Researcher: The target is an Hpt domain-containing protein from Desulfomicrobium, possibly just one domain of it: MNKIEHENFLIWDKETMLERFLGDEHLAKEILTYFLEDLPLRIEGLKKSLNAKDMASAALHAHSVRGAAANMGADILQHLAKEMEVACNNNDVDNLNRNIKSLEEAAQDFLKEISMHEN

The starting nanobody, numbered sequentially along its chain, is: EVQLVESGGGLVQTGGSLRLSCTASGSNIRFFNMGWYRQVPGTQYELVAGITVGGKTEYEDSVKGRFTISRDNAKNTLYLQMNSLKPEDTGMYYCAGTDFLYDDRSWGQGTQVTVSS

In silico complex, binder last:
Amino acid sequence: MNKIEHENFLIWDKETMLERFLGDEHLAKEILTYFLEDLPLRIEGLKKSLNAKDMASAALHAHSVRGAAANMGADILQHLAKEMEVACNNNDVDNLNRNIKSLEEAAQDFLKEISMHEN
Amino acid sequence: EVQLVESGGGLVQTGGSLRLSCTASGSNIRFFNMGWYRQVPGTQYELVAGITVGGKTEYEDSVKGRFTISRDNAKNTLYLQMNSLKPEDTGMYYCAGTDFLYDDRSWGQGTQVTVSS
Repeated sequence: MNKIEHENFLIWDKETMLERFLGDEHLAKEILTYFLEDLPLRIEGLKKSLNAKDMASAALHAHSVRGAAANMGADILQHLAKEMEVACNNNDVDNLNRNIKSLEEAAQDFLKEISMHEN
Repeated sequence: EVQLVESGGGLVQTGGSLRLSCTASGSNIRFFNMGWYRQVPGTQYELVAGITVGGKTEYEDSVKGRFTISRDNAKNTLYLQMNSLKPEDTGMYYCAGTDFLYDDRSWGQGTQVTVSS
């Protein structure tokens, strides 16, 4: 992980997540659990669209992950999903391969960060 | 992905009541903003009642006080209790849900409500 990017973005911004859910910690925890279970499936859908050369579908998947990450306070994941969406829209094949690897790593980092905050 | 199946429609006299059900499978509607829509001739769909993941409800003005939306997350089922029915409530009623987190939208196939004079 780039040290400069790490300093500027959080793996998990819990305060932003709680503000999104109006301080309802029970709802936020339930949605977070849902996100953790579903995120790998969404990333697989993105990868399938890229393998099929279906950039419109890939961009939609990336956009969906970006929005979900924003709601959950996953700043790094959100940033990388945005870069993935832009690369899809520009048909930037070289950046697509780097971006998908980075996105998968950020998803795993988010999962680890959440598990470290849970009992 | 969620699949939605409506039931409970039928023919009822003015002033009568019906309870619509929408049973979901494939995903838990707990994480969906859910709604009942009806198809008005000449338009695609009109929101009748909605309920958010947080439990906030809203209603079209013409049904306020007569219709009640609710959900039972344990049964994965959305309900619409329709009281004091009027002929203008006649239409095809659809259950729809939007995944709160990913914005995926799903629709049922509809159930007919017919209110006779």

Modeller: All structures and binding changes here are computed predictions, not laboratory measurements.

Researcher: The first trial makes D99T and F100L in the nanobody's CDR3. What happens?

Modeller: Predicted binding is weaker, so the starting design stays the parent sequence. Its D99 hydrogen-bonds to and rests against the target's Y34, while its F100 lies on the target's F21 and I31. Both replacements may be too small to keep those contacts, but the variant has no reliable pose to confirm that.

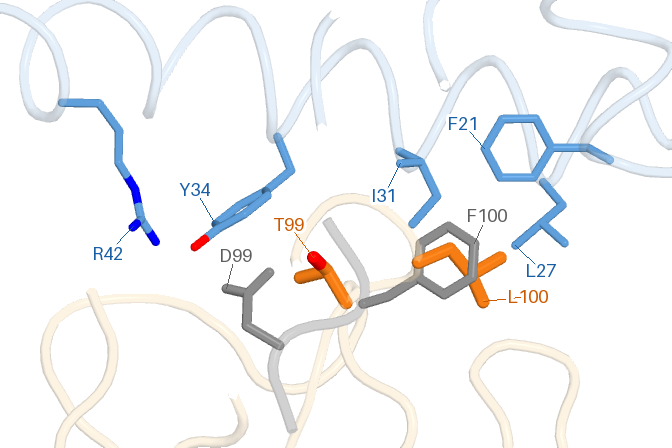
D99T and F100L near the target's F21, I31 and Y34, with old side chains gray, new ones orange and target residues blue. Only one of the repeated predictions is pictured each time, with dashes for its possible hydrogen bonds; the description keeps to bonds found in a majority of the models.

Researcher: What about F100L with L101F?

Modeller: That pair underperforms in silico and is dropped. The binder's L101 sits among the target's I31, Y34, F35, A68 and M72, a largely hydrophobic patch that a rigid ring might overcrowd. The placement is uncertain, however, and losing the ring at 100 could also be responsible.

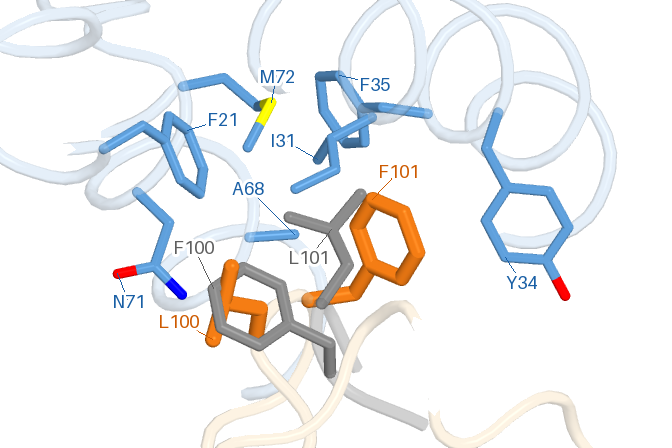
F100L and L101F with the target's F21, I31, F35 and M72.

Researcher: And D99W with Y102E?

Modeller: The combination is computed to be unfavorable and yields no dependable pose. The parent's Y102 spreads over the target's Y34, F35, D38, R42, S64 and A68. Glutamate would give up that aromatic surface and bring negative charge near D38, while tryptophan would remove aspartate's hydrogen bond to Y34.

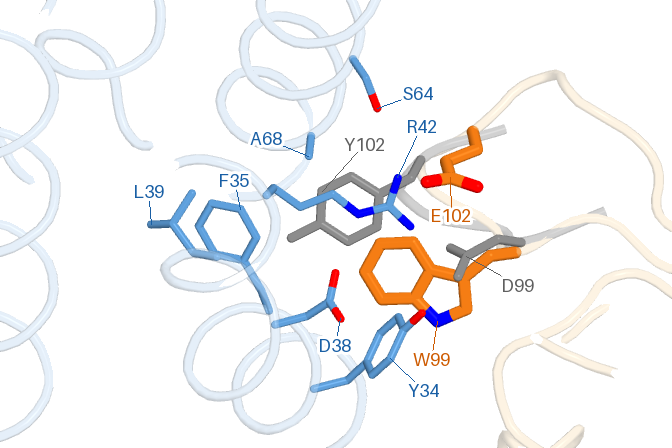
D99W and Y102E overlaid on the parent's pose, near the target's Y34, D38 and R42.

Researcher: Next is G54M in CDR2, with D104E in CDR3.

Modeller: This variant is expected to be a stronger binder and becomes the parent sequence. Glycine has no consistent contact with the target, whereas methionine reaches its F21 and L27. At binder position 104, glutamate keeps the salt bridge that aspartate makes with the target's R42. The added hydrophobic contact is the likelier explanation, though the mutations are not separated.

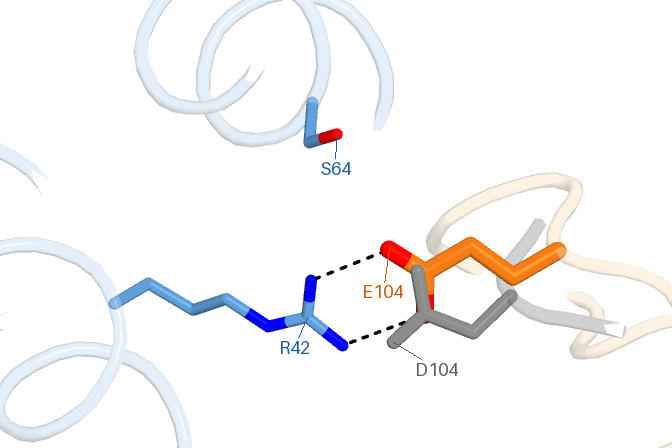
D104E with the target's R42 and S64.

Researcher: How do L101K and Y102F fare?

Modeller: They are predicted to destabilize the complex severely, leaving no credible pose. Lysine would put a charge into leucine's hydrophobic site, which is usually costly. Phenylalanine also lacks the hydroxyl with which Y102, in this parent, hydrogen-bonds to the target's D38.

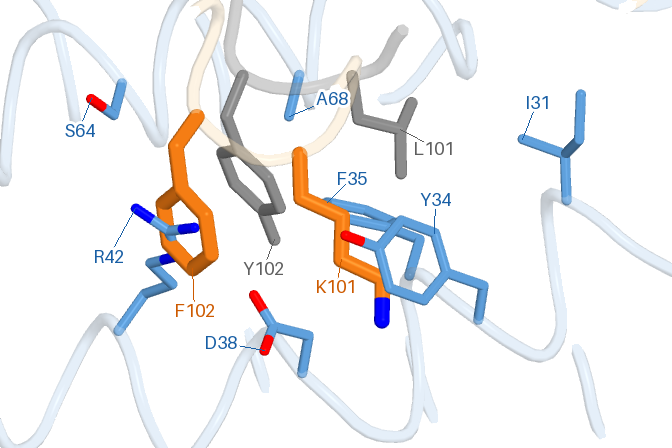
L101K and Y102F superimposed on the parent's pose, beside the target's I31, F35 and D38.

Researcher: Suppose Y102F is paired with M54N.

Modeller: Predicted binding is weaker, and neither is kept. The small, polar asparagine only grazes the target's L27, where methionine covers both F21 and L27. The binder's F102 retains tyrosine's packing and adds the target's F35, but loses the hydrogen bond to D38. Either loss could matter.

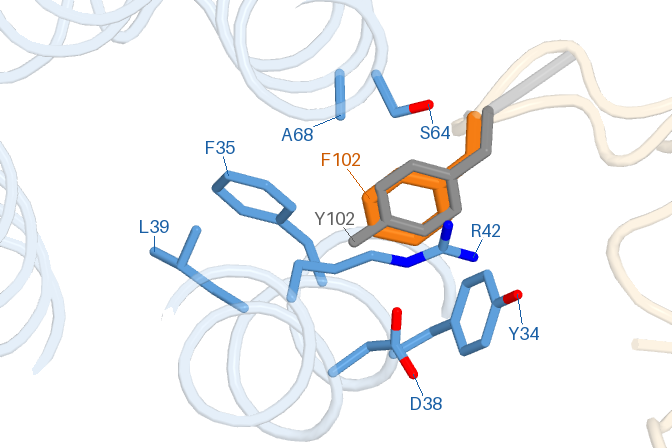
Y102F among the target's Y34, F35, D38 and R42.

Researcher: What do F100I and E104T do?

Modeller: Predicted binding is essentially unchanged, so the parent sequence stands. Isoleucine keeps the target's I31 but loses F21, and threonine gives up the salt bridge to R42. The binder's D99 also stops packing against the target's Y34. Perhaps in compensation, the binder's V53 settles on the target's L27, and its M54 reaches the target's D24. The salt bridge appears dispensable in this setting.

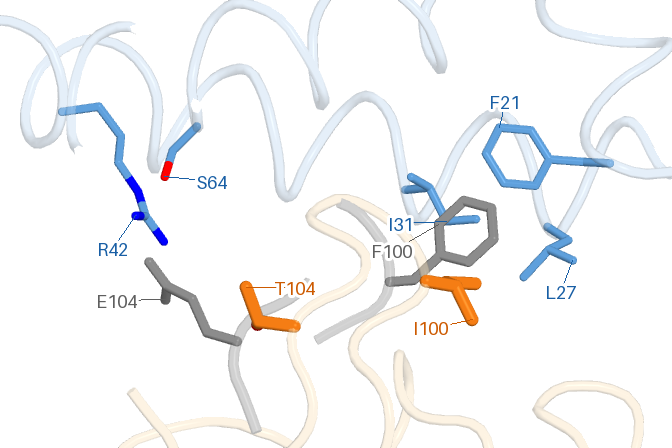
F100I and E104T with the target's F21, I31 and R42.

Researcher: And F100L together with Y102D?

Modeller: The result is expected to be a much weaker binder, and it cannot be placed with confidence. Both rings are gone, one from the target's F21 and I31, the other from the surface around D38. A short aspartate would cover little of that surface and could repel D38 instead of donating a hydrogen bond.

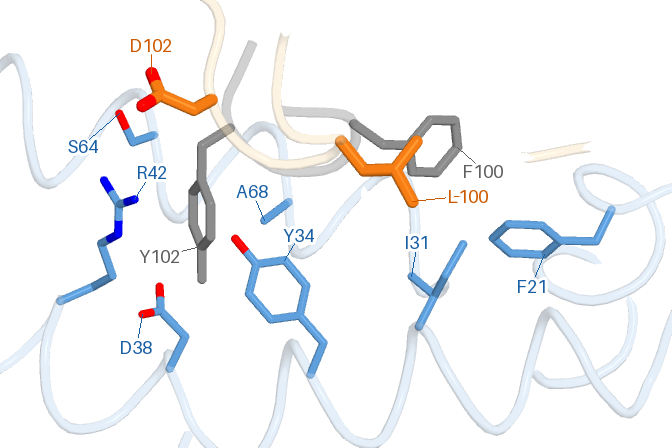
F100L and Y102D laid onto the parent's pose, near the target's F21, I31 and D38.

Researcher: What about F31D in CDR1 and V53G in CDR2?

Modeller: They are computed to be strongly unfavorable. The binder's F31 lies against the target's E30, I31 and Y34, so aspartate would bring like charges together at E30. The binder's V53 only brushes the target's L27 and I31, but glycine might loosen its loop. With no trustworthy pose, both ideas remain inferences.

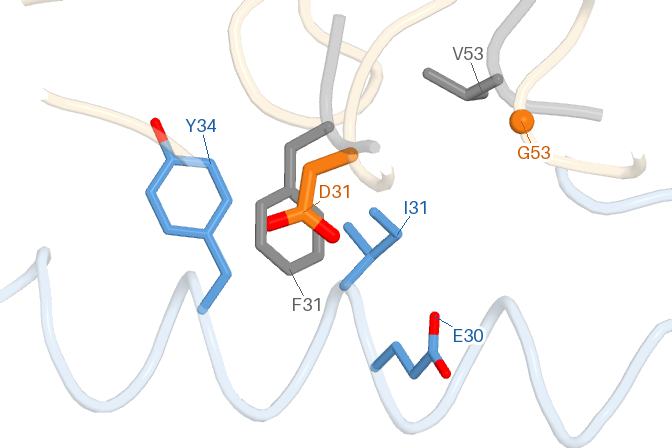
F31D and V53G with the target's E30, I31 and Y34.

Researcher: How does the nanobody take L101F with Y102F?

Modeller: It underperforms badly in silico, with no settled binding position. Removing the hydroxyl at 102 forfeits the bond to the target's D38. That mutation does less harm alongside M54N, which hints that phenylalanine fits poorly where leucine nestles between the target's I31, F35 and M72.

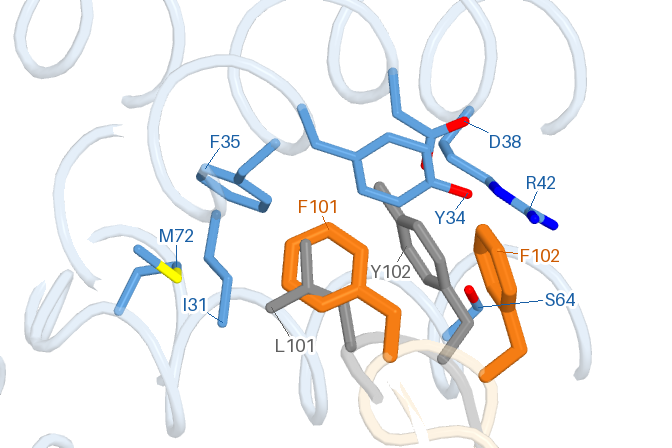
L101F and Y102F beside the target's I31, F35, D38 and M72.

Researcher: Next come F31P and F100Y.

Modeller: These are predicted to stabilize the complex, and both enter the parent sequence. The binder's P31 keeps only the target's Y34, losing E30 and I31, while its Y100 keeps the target's F21 but leaves I31. The contacts do not explain the gain. Proline may stiffen CDR1 in a useful shape, but that is conjecture.

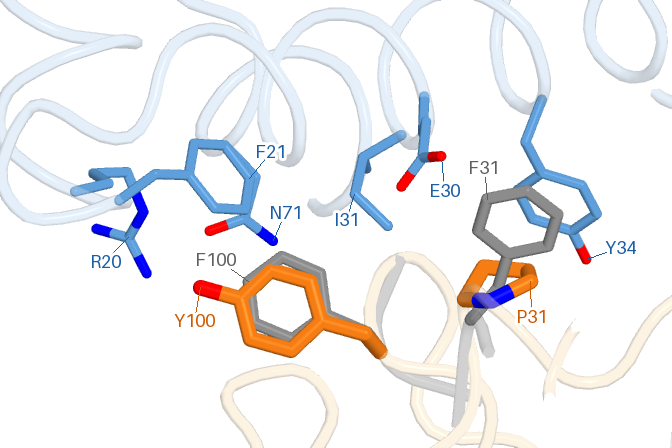
F31P and F100Y with the target's F21, E30, I31 and Y34.

Researcher: What follows from Y100H and Y102T?

Modeller: Predicted binding is weaker, so they are discarded. The nanobody adopts a different pose, with histidine on the target's L27 and I31 instead of F21. Threonine only skims the target's S64, A68 and N71, without tyrosine's broad packing or its bond to D38. A large ring at 102 may help anchor the orientation.

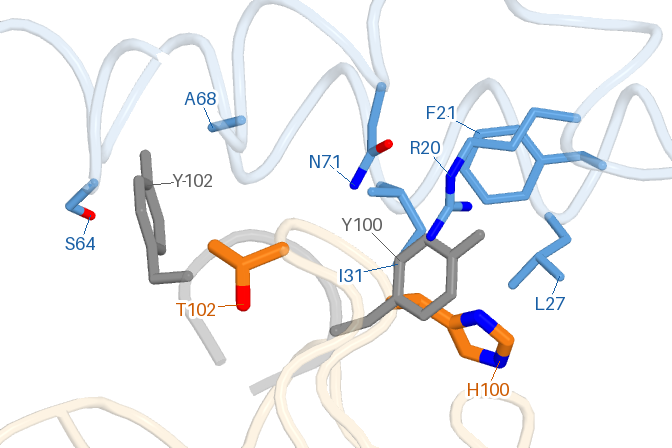
Y100H and Y102T with the target's F21, L27, I31, S64 and A68.

Researcher: And tryptophan at two sites, M54W and Y102W?

Modeller: That variant outperforms the parent in silico and replaces it. The binder's W54 retains methionine's contacts with the target's F21, L22 and L27 and adds a hydrogen bond to the F21 backbone. Its W102 leaves the target's Y34 but picks up F35, L39 and V65, while still hydrogen-bonding to D38. Tryptophan offers a broad nonpolar face and an NH donor, which plausibly suits both sites.

Nearby, the binder's N28 and R30 come to rest on the target's Y34, and its Y100 bonds to the backbone of the target's R20. The binder's D99 loses Y34 altogether, and its R30 stops packing on the target's E30.

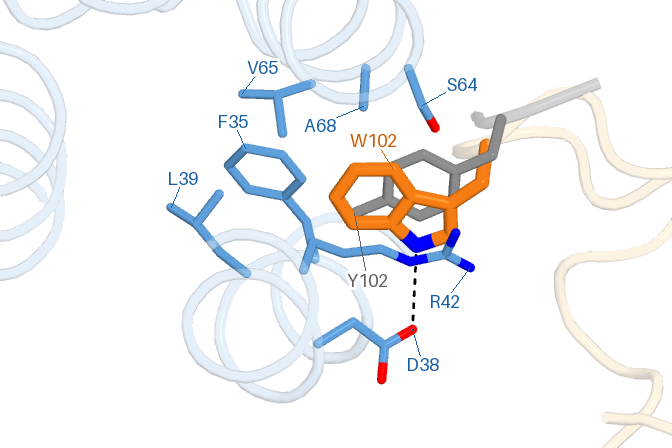
Y102W among the target's F35, D38, L39 and V65.

Researcher: What about D99Y with E104D?

Modeller: The pair is computed to be favorable and is carried forward. The binder's D99 has no stable contact left, whereas tyrosine lies against the target's D38 and hydrogen-bonds to it. Position 104 returns to aspartate and keeps its salt bridge to the target's R42, so tyrosine seems the likelier contributor. The gain comes despite the binder's Y100 losing its bond to the target's R20 and its L101 losing the target's Y34.

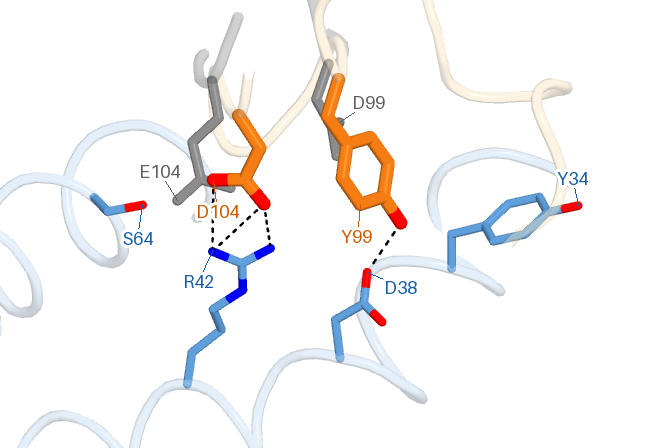
D99Y and E104D with the target's Y34, D38 and R42.

Researcher: How do P31H and L101F compare with that parent?

Modeller: Predicted binding is far weaker, and the pose becomes unreliable. Histidine replaces the proline resting on the target's Y34, and phenylalanine must fit leucine's site among the target's I31, F35, A68 and M72. Every variant with L101F so far loses ground, which suggests crowding, though it always has a partner mutation.

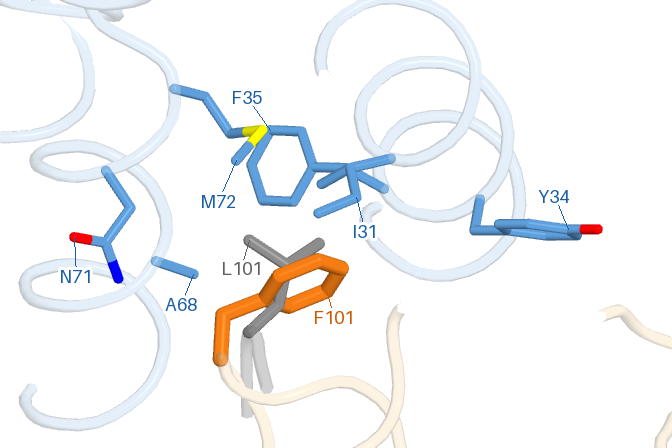
L101F near the target's I31, F35, A68 and M72.

Researcher: And R30S with P31R, both in CDR1?

Modeller: They are predicted to destabilize the complex greatly. The parent's R30 forms a salt bridge with the target's E30 and, like its P31, leans on the target's Y34. Serine cannot make that bridge, and an arginine one position along apparently does not substitute, although no convincing pose emerges to show why.

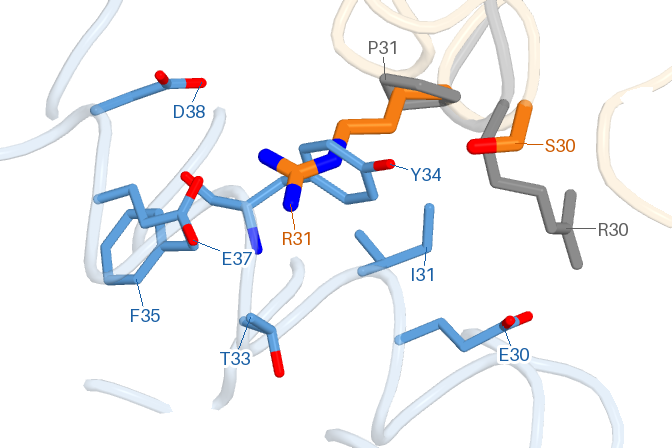
R30S and P31R overlaid on the parent's pose, near the target's E30 and Y34.

Researcher: What happens with W54M and W102F?

Modeller: This is expected to be a weaker binder, so the tryptophans stay. Methionine still covers the target's F21, L22 and L27 but lacks the bond to the F21 backbone. Phenylalanine loses the target's L39 and V65 and the hydrogen bond to D38, gaining a backbone hydrogen bond with S64. The binder's V53 also leaves the target's L27. New packing of its Y100 on the target's I31 and N71, and its L101 on Y34, seems insufficient to compensate.

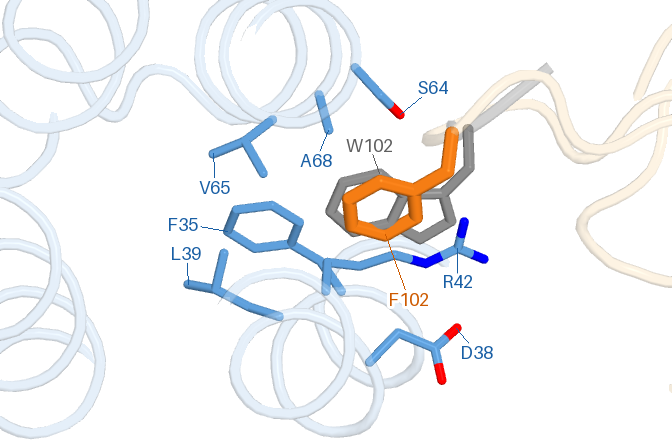
W102F with the target's D38, L39, S64 and V65.

Researcher: What about N28V in CDR1, with D104E?

Modeller: The variant underperforms sharply in silico and has no well-defined pose. The parent's N28 touches the target's Y34, and its D104 pairs with the target's R42. Glutamate makes that same salt bridge in earlier parents, so suspicion falls on valine, whose branched side chain might distort CDR1.

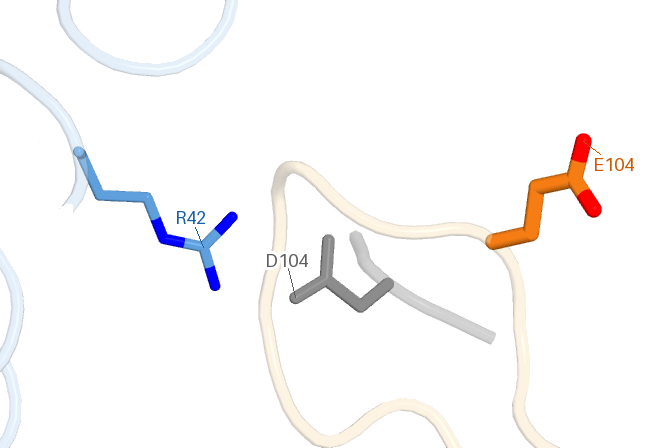
D104E superimposed on the parent's pose, beside the target's R42.

Researcher: And N28D with Y99T?

Modeller: These are computed to be highly unfavorable, and the parent sequence is retained. Aspartate puts a charge where asparagine meets the target's Y34, and threonine is probably too short to reproduce tyrosine's packing and hydrogen bond at the target's D38. The placement is too uncertain to tell which matters more.

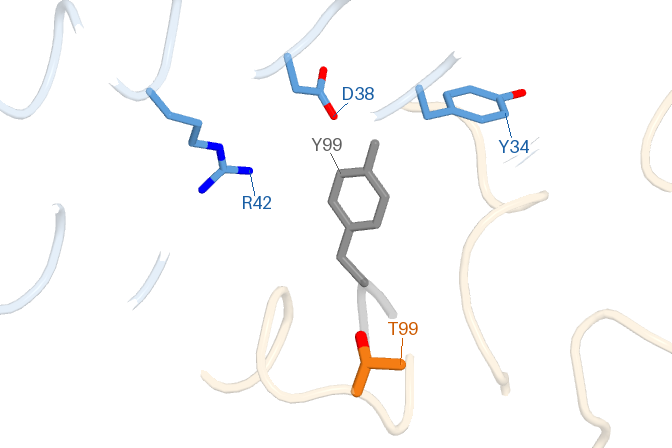
Y99T laid onto the parent's pose, near the target's Y34, D38 and R42.

Researcher: Which design is best overall?

Modeller: It is the one carrying F31P, G54W, D99Y, F100Y and Y102W relative to the start. Its predicted binding is far stronger, though the modelled interface is only moderately confident. Its sequence is: EVQLVESGGGLVQTGGSLRLSCTASGSNIRPFNMGWYRQVPGTQYELVAGITVWGKTEYEDSVKGRFTISRDNAKNTLYLQMNSLKPEDTGMYYCAGTYYLWDDRSWGQGTQVTVSS

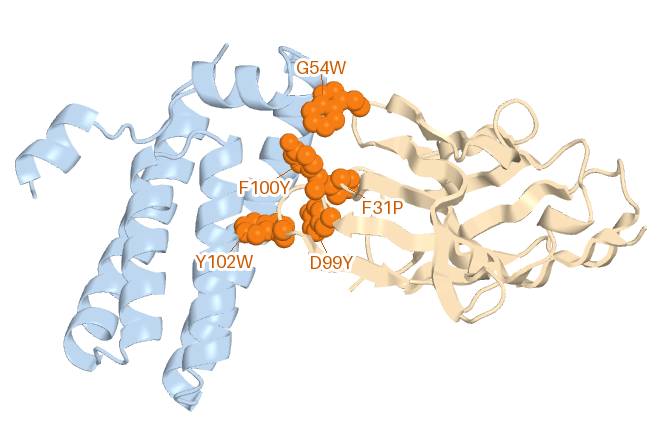
The whole final complex, with the target pale blue, the binder pale orange and side chains that differ from the start as orange spheres.

Researcher: So what does this target want from a binder?

Modeller: The predictions favor hydrophobic packing on its helices, supported by hydrogen bonds. In CDR3, that means leucine at 101 against the target's I31, F35, A68 and M72, and rings that can donate a hydrogen bond to the target's D38: tryptophan at 102 and tyrosine at 99. Tyrosine at 100 and tryptophan at 54 cover the target's F21, with the latter also reaching L22 and L27, beside the binder's V53.

In CDR1, they favor N28, R30 and P31 around the target's Y34, with the arginine paired to the target's E30. An acid at binder position 104 complements the target's R42, but seems less essential.

They disfavor lysine or phenylalanine at 101, small or acidic residues at 102, leucine at 100, charges at 31 and replacing N28 or R30. Because the mutations all come in pairs, each single-position preference remains an inference.